# Residue replacements in a minibinder against a GNAT family N-acetyltransferase

The target is a GNAT family N-acetyltransferase from Curtobacterium.

Target sequence: MTDEPLLEIRSASETDAASVAAVVVRAYANEQGWVSDAELVTGERTSPDQVRAMIRAPRSVVLVAVHDATIVATCHLRASDRATAHLGMLAVDPAWQSRGISRRLRTAAIAYAEEALACESVELEVLSVHEGLRRVYERSGFIATGETRPFPAHVARVAGLHFVVLRRSLGASGQNPDV

Starting minibinder: RRRYRTPDYDYIFGRLEEDGREYYYAFALDRKTGRVLLLERDPDRFRELGEEAFLRETEEAAERHRRRRR

Predicted complex (target, then binder):
């Protein structure tokens, strides 16, 4: 048995929407200092209505990690084609962080992207200043594509803030063998 | 990666390494709705049982979960 908490990982239903949005808002409030309070509006991007839209959209799924009937983590996958799924909204309730939950949910998302969405890769964005998180993804087989995407300068608290795009291949194995 | 199909579900099983750790995943994809009932299993359980038994337990867990959620 693992020393990690017992979790159920499943797709969200529309009745989960408020709980999902709340976890995202709480998790993003923990991202201090990088985005102005106005743009700490993950709530605008993760309101219950937006979560329902994500659940309803074709080739789109919200995955949740559940402990004792409580949603403690969530992420969103979507794909417009069979090439690349976009992984976003990966959030763990602050009370549950540092217990391997984000890793477990990321593993589930990777499996879903390959097996249910039939994609060849998973792509995500990491804020340029969040080097620790970037290193976590790189150790998980994600590789910087060289692409960046703009972050609105008028809401950034740090000059030059942007997103770095990382991608992990599926099926060909982004896993590193033990050497 | 293994996949097999029953009348109601695709059962998919695989293994990933991330952050220097192995993860075994198994999920039941409801073919009619596209919904997922169970995705991840304990890697220590896989090591105890072997692949065939682990997958069988995953199928049983997914069926129990579906019946409870109805």
């Amino acid at each position: 048995m693992t020393d990690e908490p017992l979790l159920e990982i499943r797709s969200a239903s529309e009745t989960d929407a408020a709980s999902v949005a709340a976890v995202v808002v709480r998790a993003y409030a923990n991202e201090q200092g990088w985005v102005s309070d106005a743009e700490l509006v993950t709530g605008e991007r993760t309101s219950p209505d937006q979560v329902r839209a994500m659940i309803r959209a074709p080739r789109s799924v919200v995955l949740v990690a559940v402990h004792d009937a409580t949603i403690v983590a969530t992420c969103h996958l979507r794909a417009s084609d069979r090439a690349t799924a976009h992984l976003g909204m990966l959030a763990v309730d602050p009370a549950w962080q540092s217990r391997g939950i984000s890793r477990r949910l990321r593993t589930a998302a990777i499996a879903y992207a390959e097996e249910a969405l039939a994609c060849e890769s998973v792509e995500l964005e990491v804020l340029s200043v969040h080097e620790g998180l970037r290193r976590v993804y790189e150790r998980s087989g994600f590789i910087a594509t060289g692409e960046t995407r703009p972050f609105p300068a008028h809401v950034a608290r740090v000059a030059g803030l942007h997103f770095v795009v990382l991608r992990r291949s599926l099926g060909a194995s982004g896993q590193n063998p033990d050497v | 990666r293994r996949r097999y199909r029953t009348p109601d579900y695709d059962y998919i099983f695989g293994r990933l390494e991330e952050d220097g750790r192995e993860y075994y995943y198994a999920f039941a994809l409801d073919r009619k709705t596209g919904r997922v009932l169970l995705l991840e299993r304990d890697p220590d359980r896989f090591r105890e049982l072997g692949e065939e038994a682990f997958l069988r337990e995953t199928e049983e867990a997914a069926e129990r979960h579906r019946r409870r959620r109805r």

All structures and binding outcomes described here are computed predictions, not measurements.

## 1. Tyr9Phe, Ile12Val, Gly34Asn

Together, Tyr9Phe, Ile12Val and Gly34Asn are predicted to strengthen binding, and this mutant becomes the parent sequence. On the binder's fourth strand, Gly34 only grazes target Tyr112, whereas Asn34 makes a backbone hydrogen bond to target Ser11, although binder Val36 loses its own bonds to that serine. On the second strand, Val12 keeps the contact with target Glu115, and position 9 has no steady partner either way. The contacts do not clearly explain the gain.

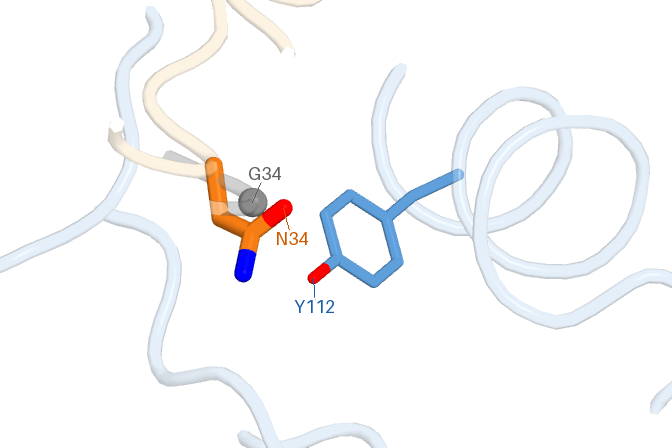
Gly34Asn beside target Tyr112, with the old side chain in gray, the new one in orange and target residues in blue. In every panel, a dashed line is a polar contact in that particular model; the text goes by what most predictions agree on, which may be fewer bonds.

## 2. Leu29Lys, Val36Leu, Arg69Ala

Computed binding goes down with Leu29Lys, Val36Leu and Arg69Ala. In the parent sequence, Leu29 rests on target Ala116, Val36 sits against target Arg10, Ser11 and Tyr112, and Arg69 lies near the like-charged Arg10. The mutant cannot be placed reliably, but charge at 29 or bulk at 36 may outweigh any relief from repulsion.

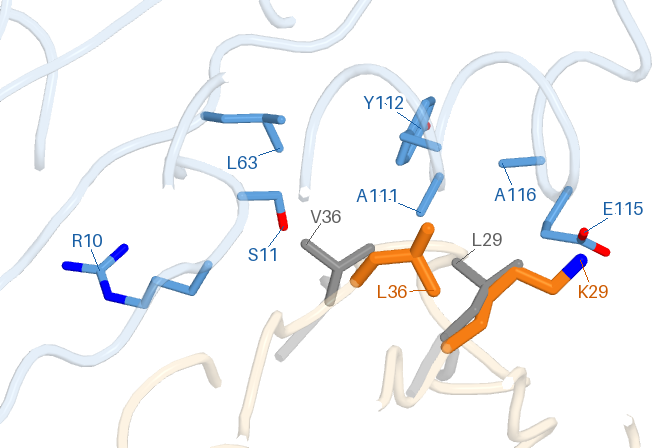
Val36Leu and Leu29Lys laid onto the parent pose, near target Arg10, Ser11, Tyr112 and Ala116.

## 3. Arg1Leu, Arg15Ser

The predicted effect of Arg1Leu with Arg15Ser is strongly negative. The binder's terminal Arg1 forms a salt bridge with target Glu114, which leucine cannot do, while Arg15 on the second strand only brushes target Asp178. Losing positive charge near these acids is a plausible cause, though the mutant's placement is too uncertain to tell.

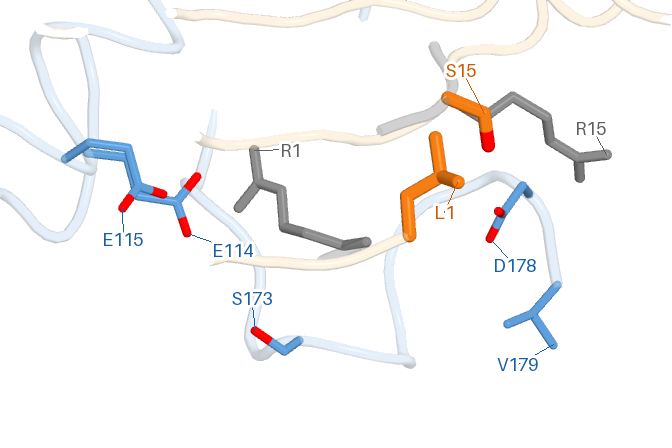
Arg1Leu and Arg15Ser laid onto the parent pose, with target Glu114, Glu115 and Asp178.

## 4. Arg1Ile, Phe27Tyr

Arg1Ile and Phe27Tyr are predicted to weaken binding greatly. No dependable complex emerges. Position 1 again gives up the charge that pairs with target Glu114. Phe27, on the binder's third strand, lies against target Ala111 and Tyr112, where an added hydroxyl might be buried without a partner.

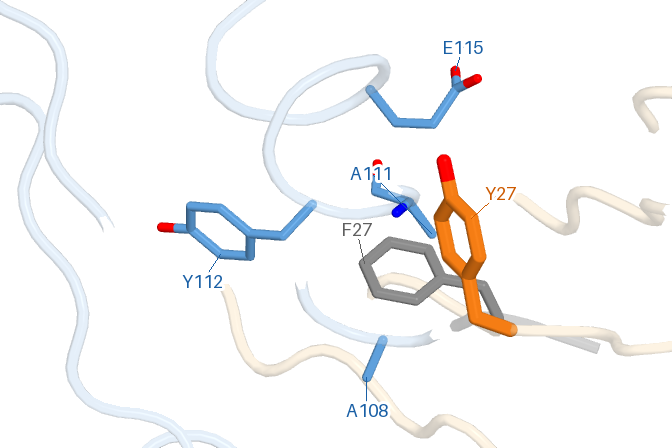
Phe27Tyr laid onto the parent pose, facing target Ala108, Ala111, Tyr112 and Glu115.

## 5. Val12Asn, Tyr23Gln

With Val12Asn and Tyr23Gln, computed binding falls. In the parent sequence, Val12 leans on target Glu115 and Tyr23 on target Arg103. Both charged partners have nonpolar stems, which amides probably cover less well, but the mutant's own contacts are unresolved.

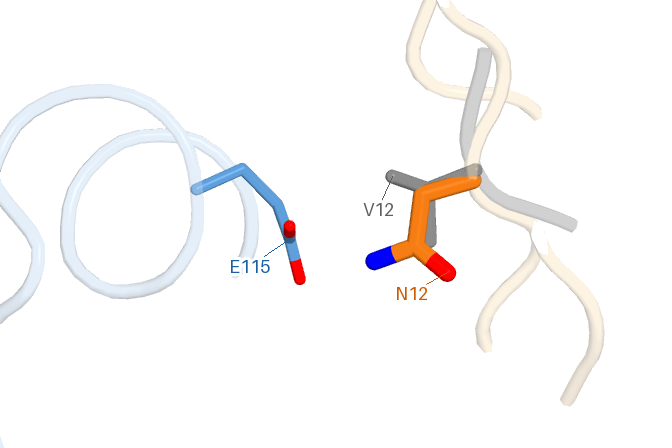
Val12Asn laid onto the parent pose, next to target Glu115.

## 6. Arg15Tyr, Glu40Gln, His65Lys

Combining Arg15Tyr, Glu40Gln and His65Lys sends computed binding sharply down. Glu40, on the binder's fourth strand, forms salt bridges with target Arg103 and Arg104, and glutamine lacks the necessary charge. His65, in the second helix, contacts target Glu8 and Arg10, and the latter could repel a lysine. Arg15 has only its faint contact with target Asp178 to lose. Without a trustworthy structure, these remain inferences.

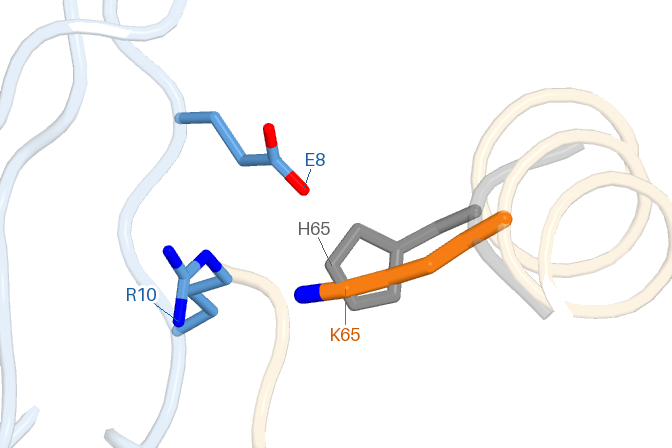
His65Lys laid onto the parent pose, with target Glu8 and Arg10.

## 7. Tyr23Arg, Arg35Ser, Val36Asn

Tyr23Arg, Arg35Ser and Val36Asn have a negative predicted effect. The binding geometry becomes uncertain. An arginine at 23 would face target Arg103, exchanging aromatic packing for likely repulsion, and Asn36 would put a polar group where valine meets target Tyr112. Binder Arg35 only skims target Ser11 in the parent sequence.

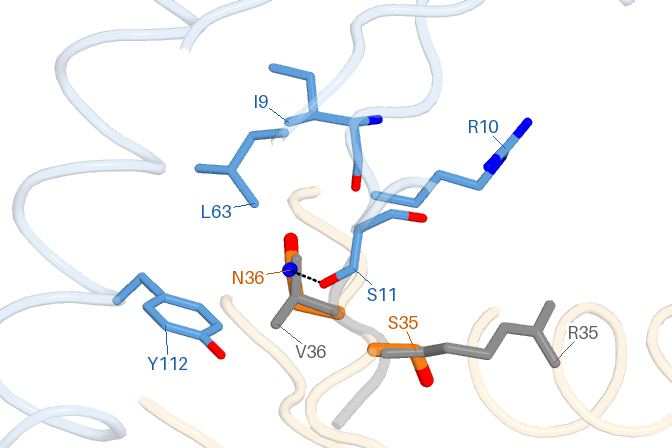
Val36Asn and Arg35Ser near target Ile9, Arg10, Ser11 and Tyr112.

## 8. Arg1Ala, Arg15Pro, Tyr25Arg

The mutant carrying Arg1Ala, Arg15Pro and Tyr25Arg is predicted to bind far more weakly. It finds no convincing position on the target, and each replacement is suspect. Ala1 cannot pair with target Glu114, Pro15 removes a backbone hydrogen-bond donor from the second strand, and Arg25 trades a ring resting on target Thr107 for positive charge beside an arginine-rich helix.

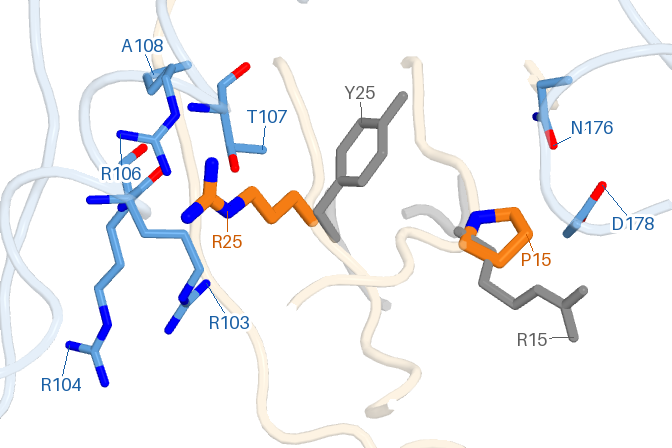
Tyr25Arg and Arg15Pro laid onto the parent pose, with target Arg103, Arg104, Thr107 and Asp178.

## 9. Glu17Tyr, Glu40Arg

Computed binding drops steeply with Glu17Tyr and Glu40Arg. Binder Glu17 has no consistent target contact, so suspicion falls on the charge reversal at 40, opposite target Arg103 and Arg104. That agrees with mutant 6, although neither mutant isolates the position or gives a reliable complex.

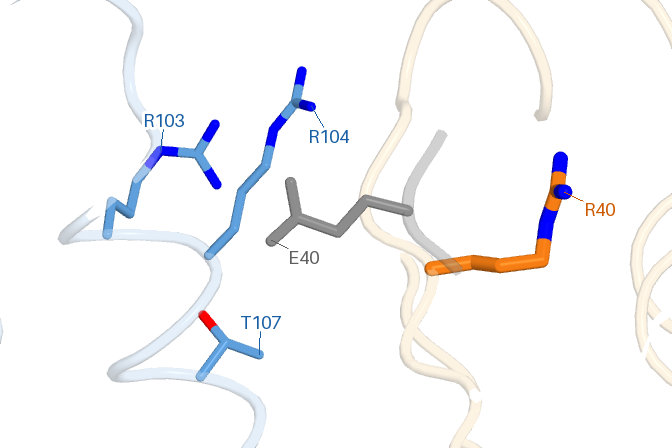
Glu40Arg laid onto the parent pose, facing target Arg103, Arg104 and Thr107.

## 10. Tyr23Phe, Val36Ala

Tyr23Phe and Val36Ala are predicted to strengthen binding greatly, and both enter the parent sequence. Phe23 still lies against target Arg103, so that contact needs no hydroxyl. Ala36 keeps valine's contact with target Tyr112, gives up the one with Arg10, and restores the backbone hydrogen bonds to Ser11 lost in mutant 1.

Nearby, binder Asn34 gains a backbone hydrogen bond to target Tyr112, while binder Arg35 and Leu39 settle against target Ser11 and Glu8, respectively. The smaller side chain may let the strands sit closer, but the two replacements cannot be credited separately.

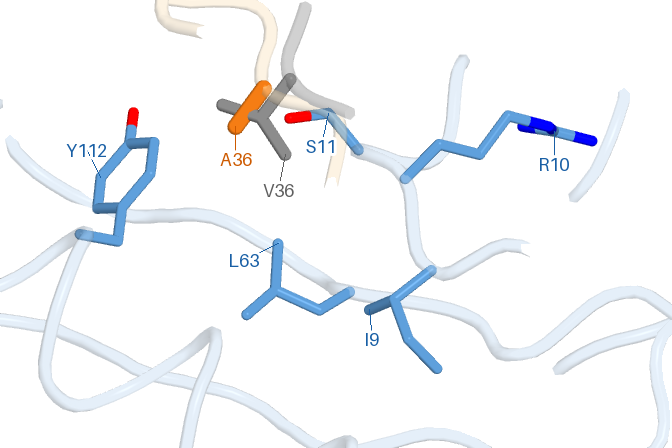
Val36Ala among target Ile9, Arg10, Ser11, Leu63 and Tyr112.

## 11. Tyr25Phe, Glu63Arg

For Tyr25Phe with Glu63Arg, the predicted effect is large and negative. Binder Tyr25 rests on target Thr107, while Glu63 in the second helix has no regular target partner. The missing hydroxyl or the helix's altered charge could matter, but the mutant's placement is unreliable and contacts do not settle the question.

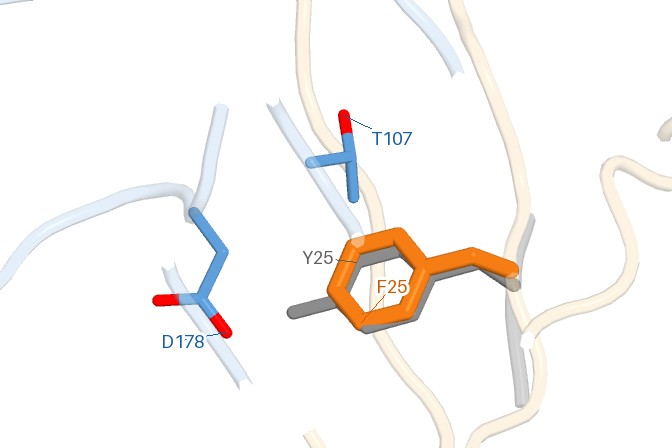
Tyr25Phe laid onto the parent pose, with target Thr107 and Asp178.

## 12. Leu37Val, His65Asn

Computed binding goes up with Leu37Val and His65Asn, and both are carried forward. Leu37 presses against target Glu8, whereas the shorter Val37 only grazes Glu8, Ile9 and Arg10. Position 65 exchanges a hydrogen bond to Glu8 for packing against Arg10. Binder Arg64 now forms a salt bridge with Glu8, and binder Arg68 meets Arg10 despite their like charges. Smaller residues may allow the second helix to engage this target strand better.

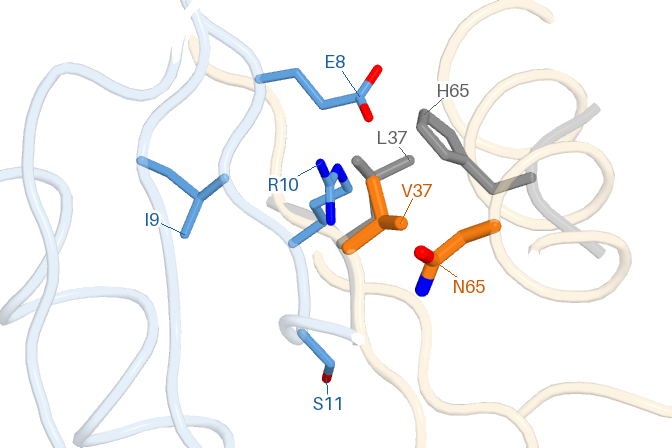
Leu37Val and His65Asn beside target Glu8, Ile9, Arg10 and Ser11.

## 13. Leu16Gly, Arg69Phe

Leu16Gly and Arg69Phe leave computed binding about the same, so the parent sequence stays. Gly16 loses leucine's light contacts with target Arg103 and Thr107, and Phe69 lies on target Ser11 where arginine only brushed Ser13.

Elsewhere, binder Glu18 and Asn65 gain hydrogen bonds to target Ser140 and Glu8, respectively, and binder Phe23 moves from Arg103 to Thr107. Binder Tyr25 leaves Thr107, and Arg3 loses its salt bridge with target Glu114. The gains and losses seem to cancel.

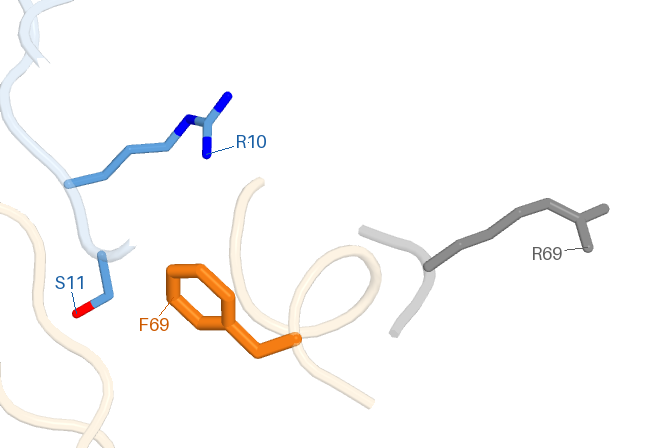
Arg69Phe near target Arg10 and Ser11, with the old binder laid onto the new pose.

## 14. Asp10Ile, Tyr25Phe, Arg69Phe

Asp10Ile, Tyr25Phe and Arg69Phe are predicted to weaken binding severely. The contacts offer little explanation. Binder Ile10 gains a faint contact with target Glu115, Phe25 stays on target Thr107, and Phe69 meets target Ala12 and Ser13. Binder Glu40 is even relieved of its closeness to target Glu4. Both mutants containing Tyr25Phe fare badly, which suggests a role for the hydroxyl without proving one.

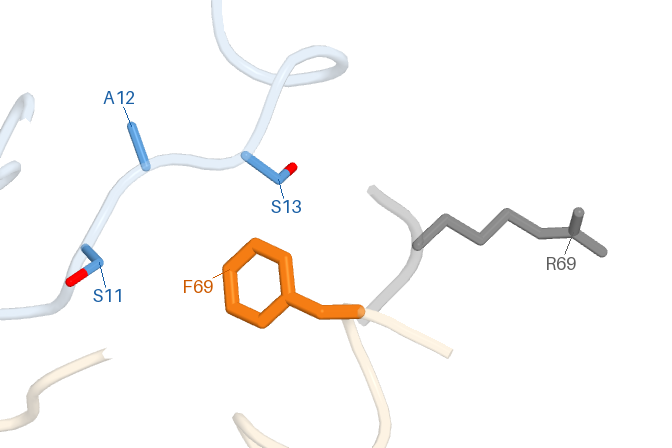
Arg69Phe beside target Ser11, Ala12 and Ser13.

## 15. Ala36Ser, Val37Ile, Arg68Tyr

The predicted effect of Ala36Ser, Val37Ile and Arg68Tyr is strongly negative. Yet Ser36 keeps the backbone pairing and adds a hydrogen bond to target Ser11, Ile37 contacts target Glu8 and Arg10 more fully, and binder Arg35 bonds to the backbone of target Ala12. Against this, Tyr68 loses arginine's salt bridge with target Asp16 and its contact with Arg10, while Arg35 approaches that like-charged Arg10. These costs may outweigh the added contacts.

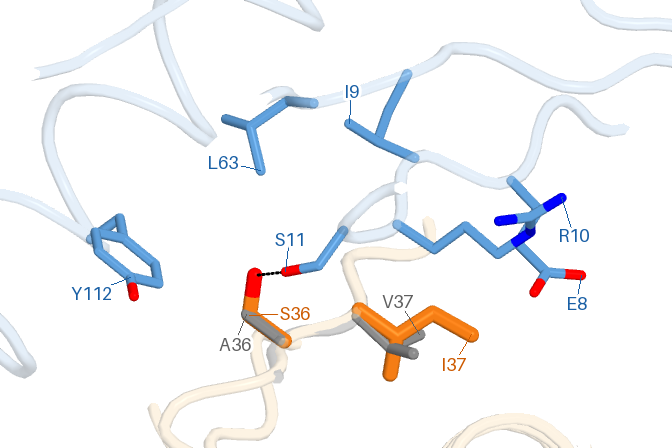
Ala36Ser and Val37Ile with target Glu8, Arg10, Ser11 and Tyr112.

## 16. Leu16Trp, Ala36Asn

With Leu16Trp and Ala36Asn, computed binding goes far down. The binder shifts, with Trp16 lying against target Thr107, which leucine only grazed. Asn36 retains a hydrogen bond to target Ser11 and contact with Tyr112, but loses the backbone-to-backbone pairing.

Binder Arg1, Tyr25 and Glu40 gain contacts, while binder Arg3, Glu18 and Leu29 lose theirs with target Glu114, Arg103 and Glu115, respectively. Extra bulk at either replaced position could be displacing the sheet.

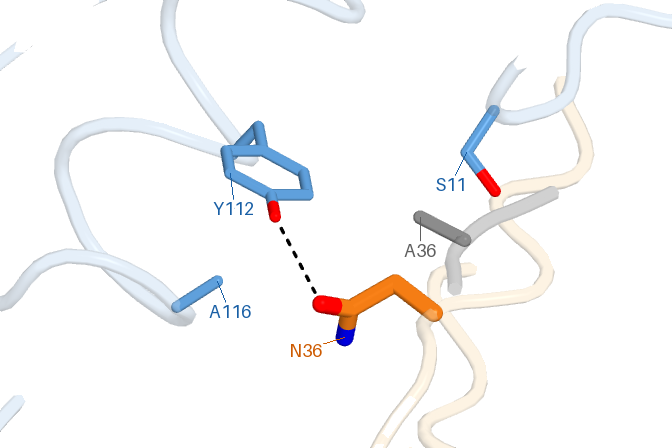
Ala36Asn near target Ser11, Tyr112 and Ala116.

## The final design

Mutant 12 is the best overall, with predicted binding far stronger than at the start. It carries Tyr9Phe, Ile12Val, Tyr23Phe, Gly34Asn, Val36Ala, Leu37Val and His65Asn, and its interface is modelled with confidence.

Final sequence: RRRYRTPDFDYVFGRLEEDGREFYYAFALDRKTNRAVLLERDPDRFRELGEEAFLRETEEAAERNRRRRR

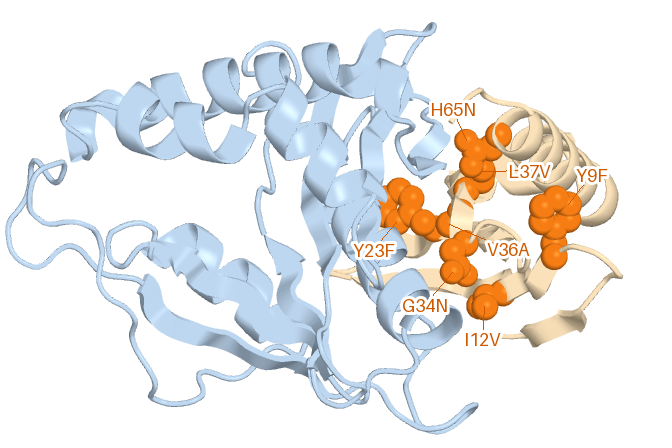
The final complex, with the target in pale blue, the binder in pale orange and side chains that differ from the start as orange spheres.

## What this target wants from a binder

The predictions favor a binder strand paired with the target's strand, with the backbones of binder Ala36 and Leu38 bonded to target Ser11 and Ile9. The best designs have alanine at 36, and the compact pair Val37 and Asn65 suits the region around target Glu8 and Arg10.

Across the target helix running from Arg103 to Ala116, they favor aromatic and nonpolar binder residues: Val12, Phe23, Tyr25, Phe27 and Leu29. Complementary charges surround this patch. Binder Arg1 and Arg3 meet target Glu114, Glu40 meets target Arg103 and Arg104, Glu18 and Asp19 meet target Arg106 and Arg139, and Arg64 and Arg68 meet target Glu8 and Asp16.

Because every mutant combines replacements, single-position preferences are inferred. With that caution, the predictions argue against larger or polar residues at binder position 36, polar replacements in the nonpolar patch, removing the Tyr25 hydroxyl, and giving up the charges at 1, 40 or 68.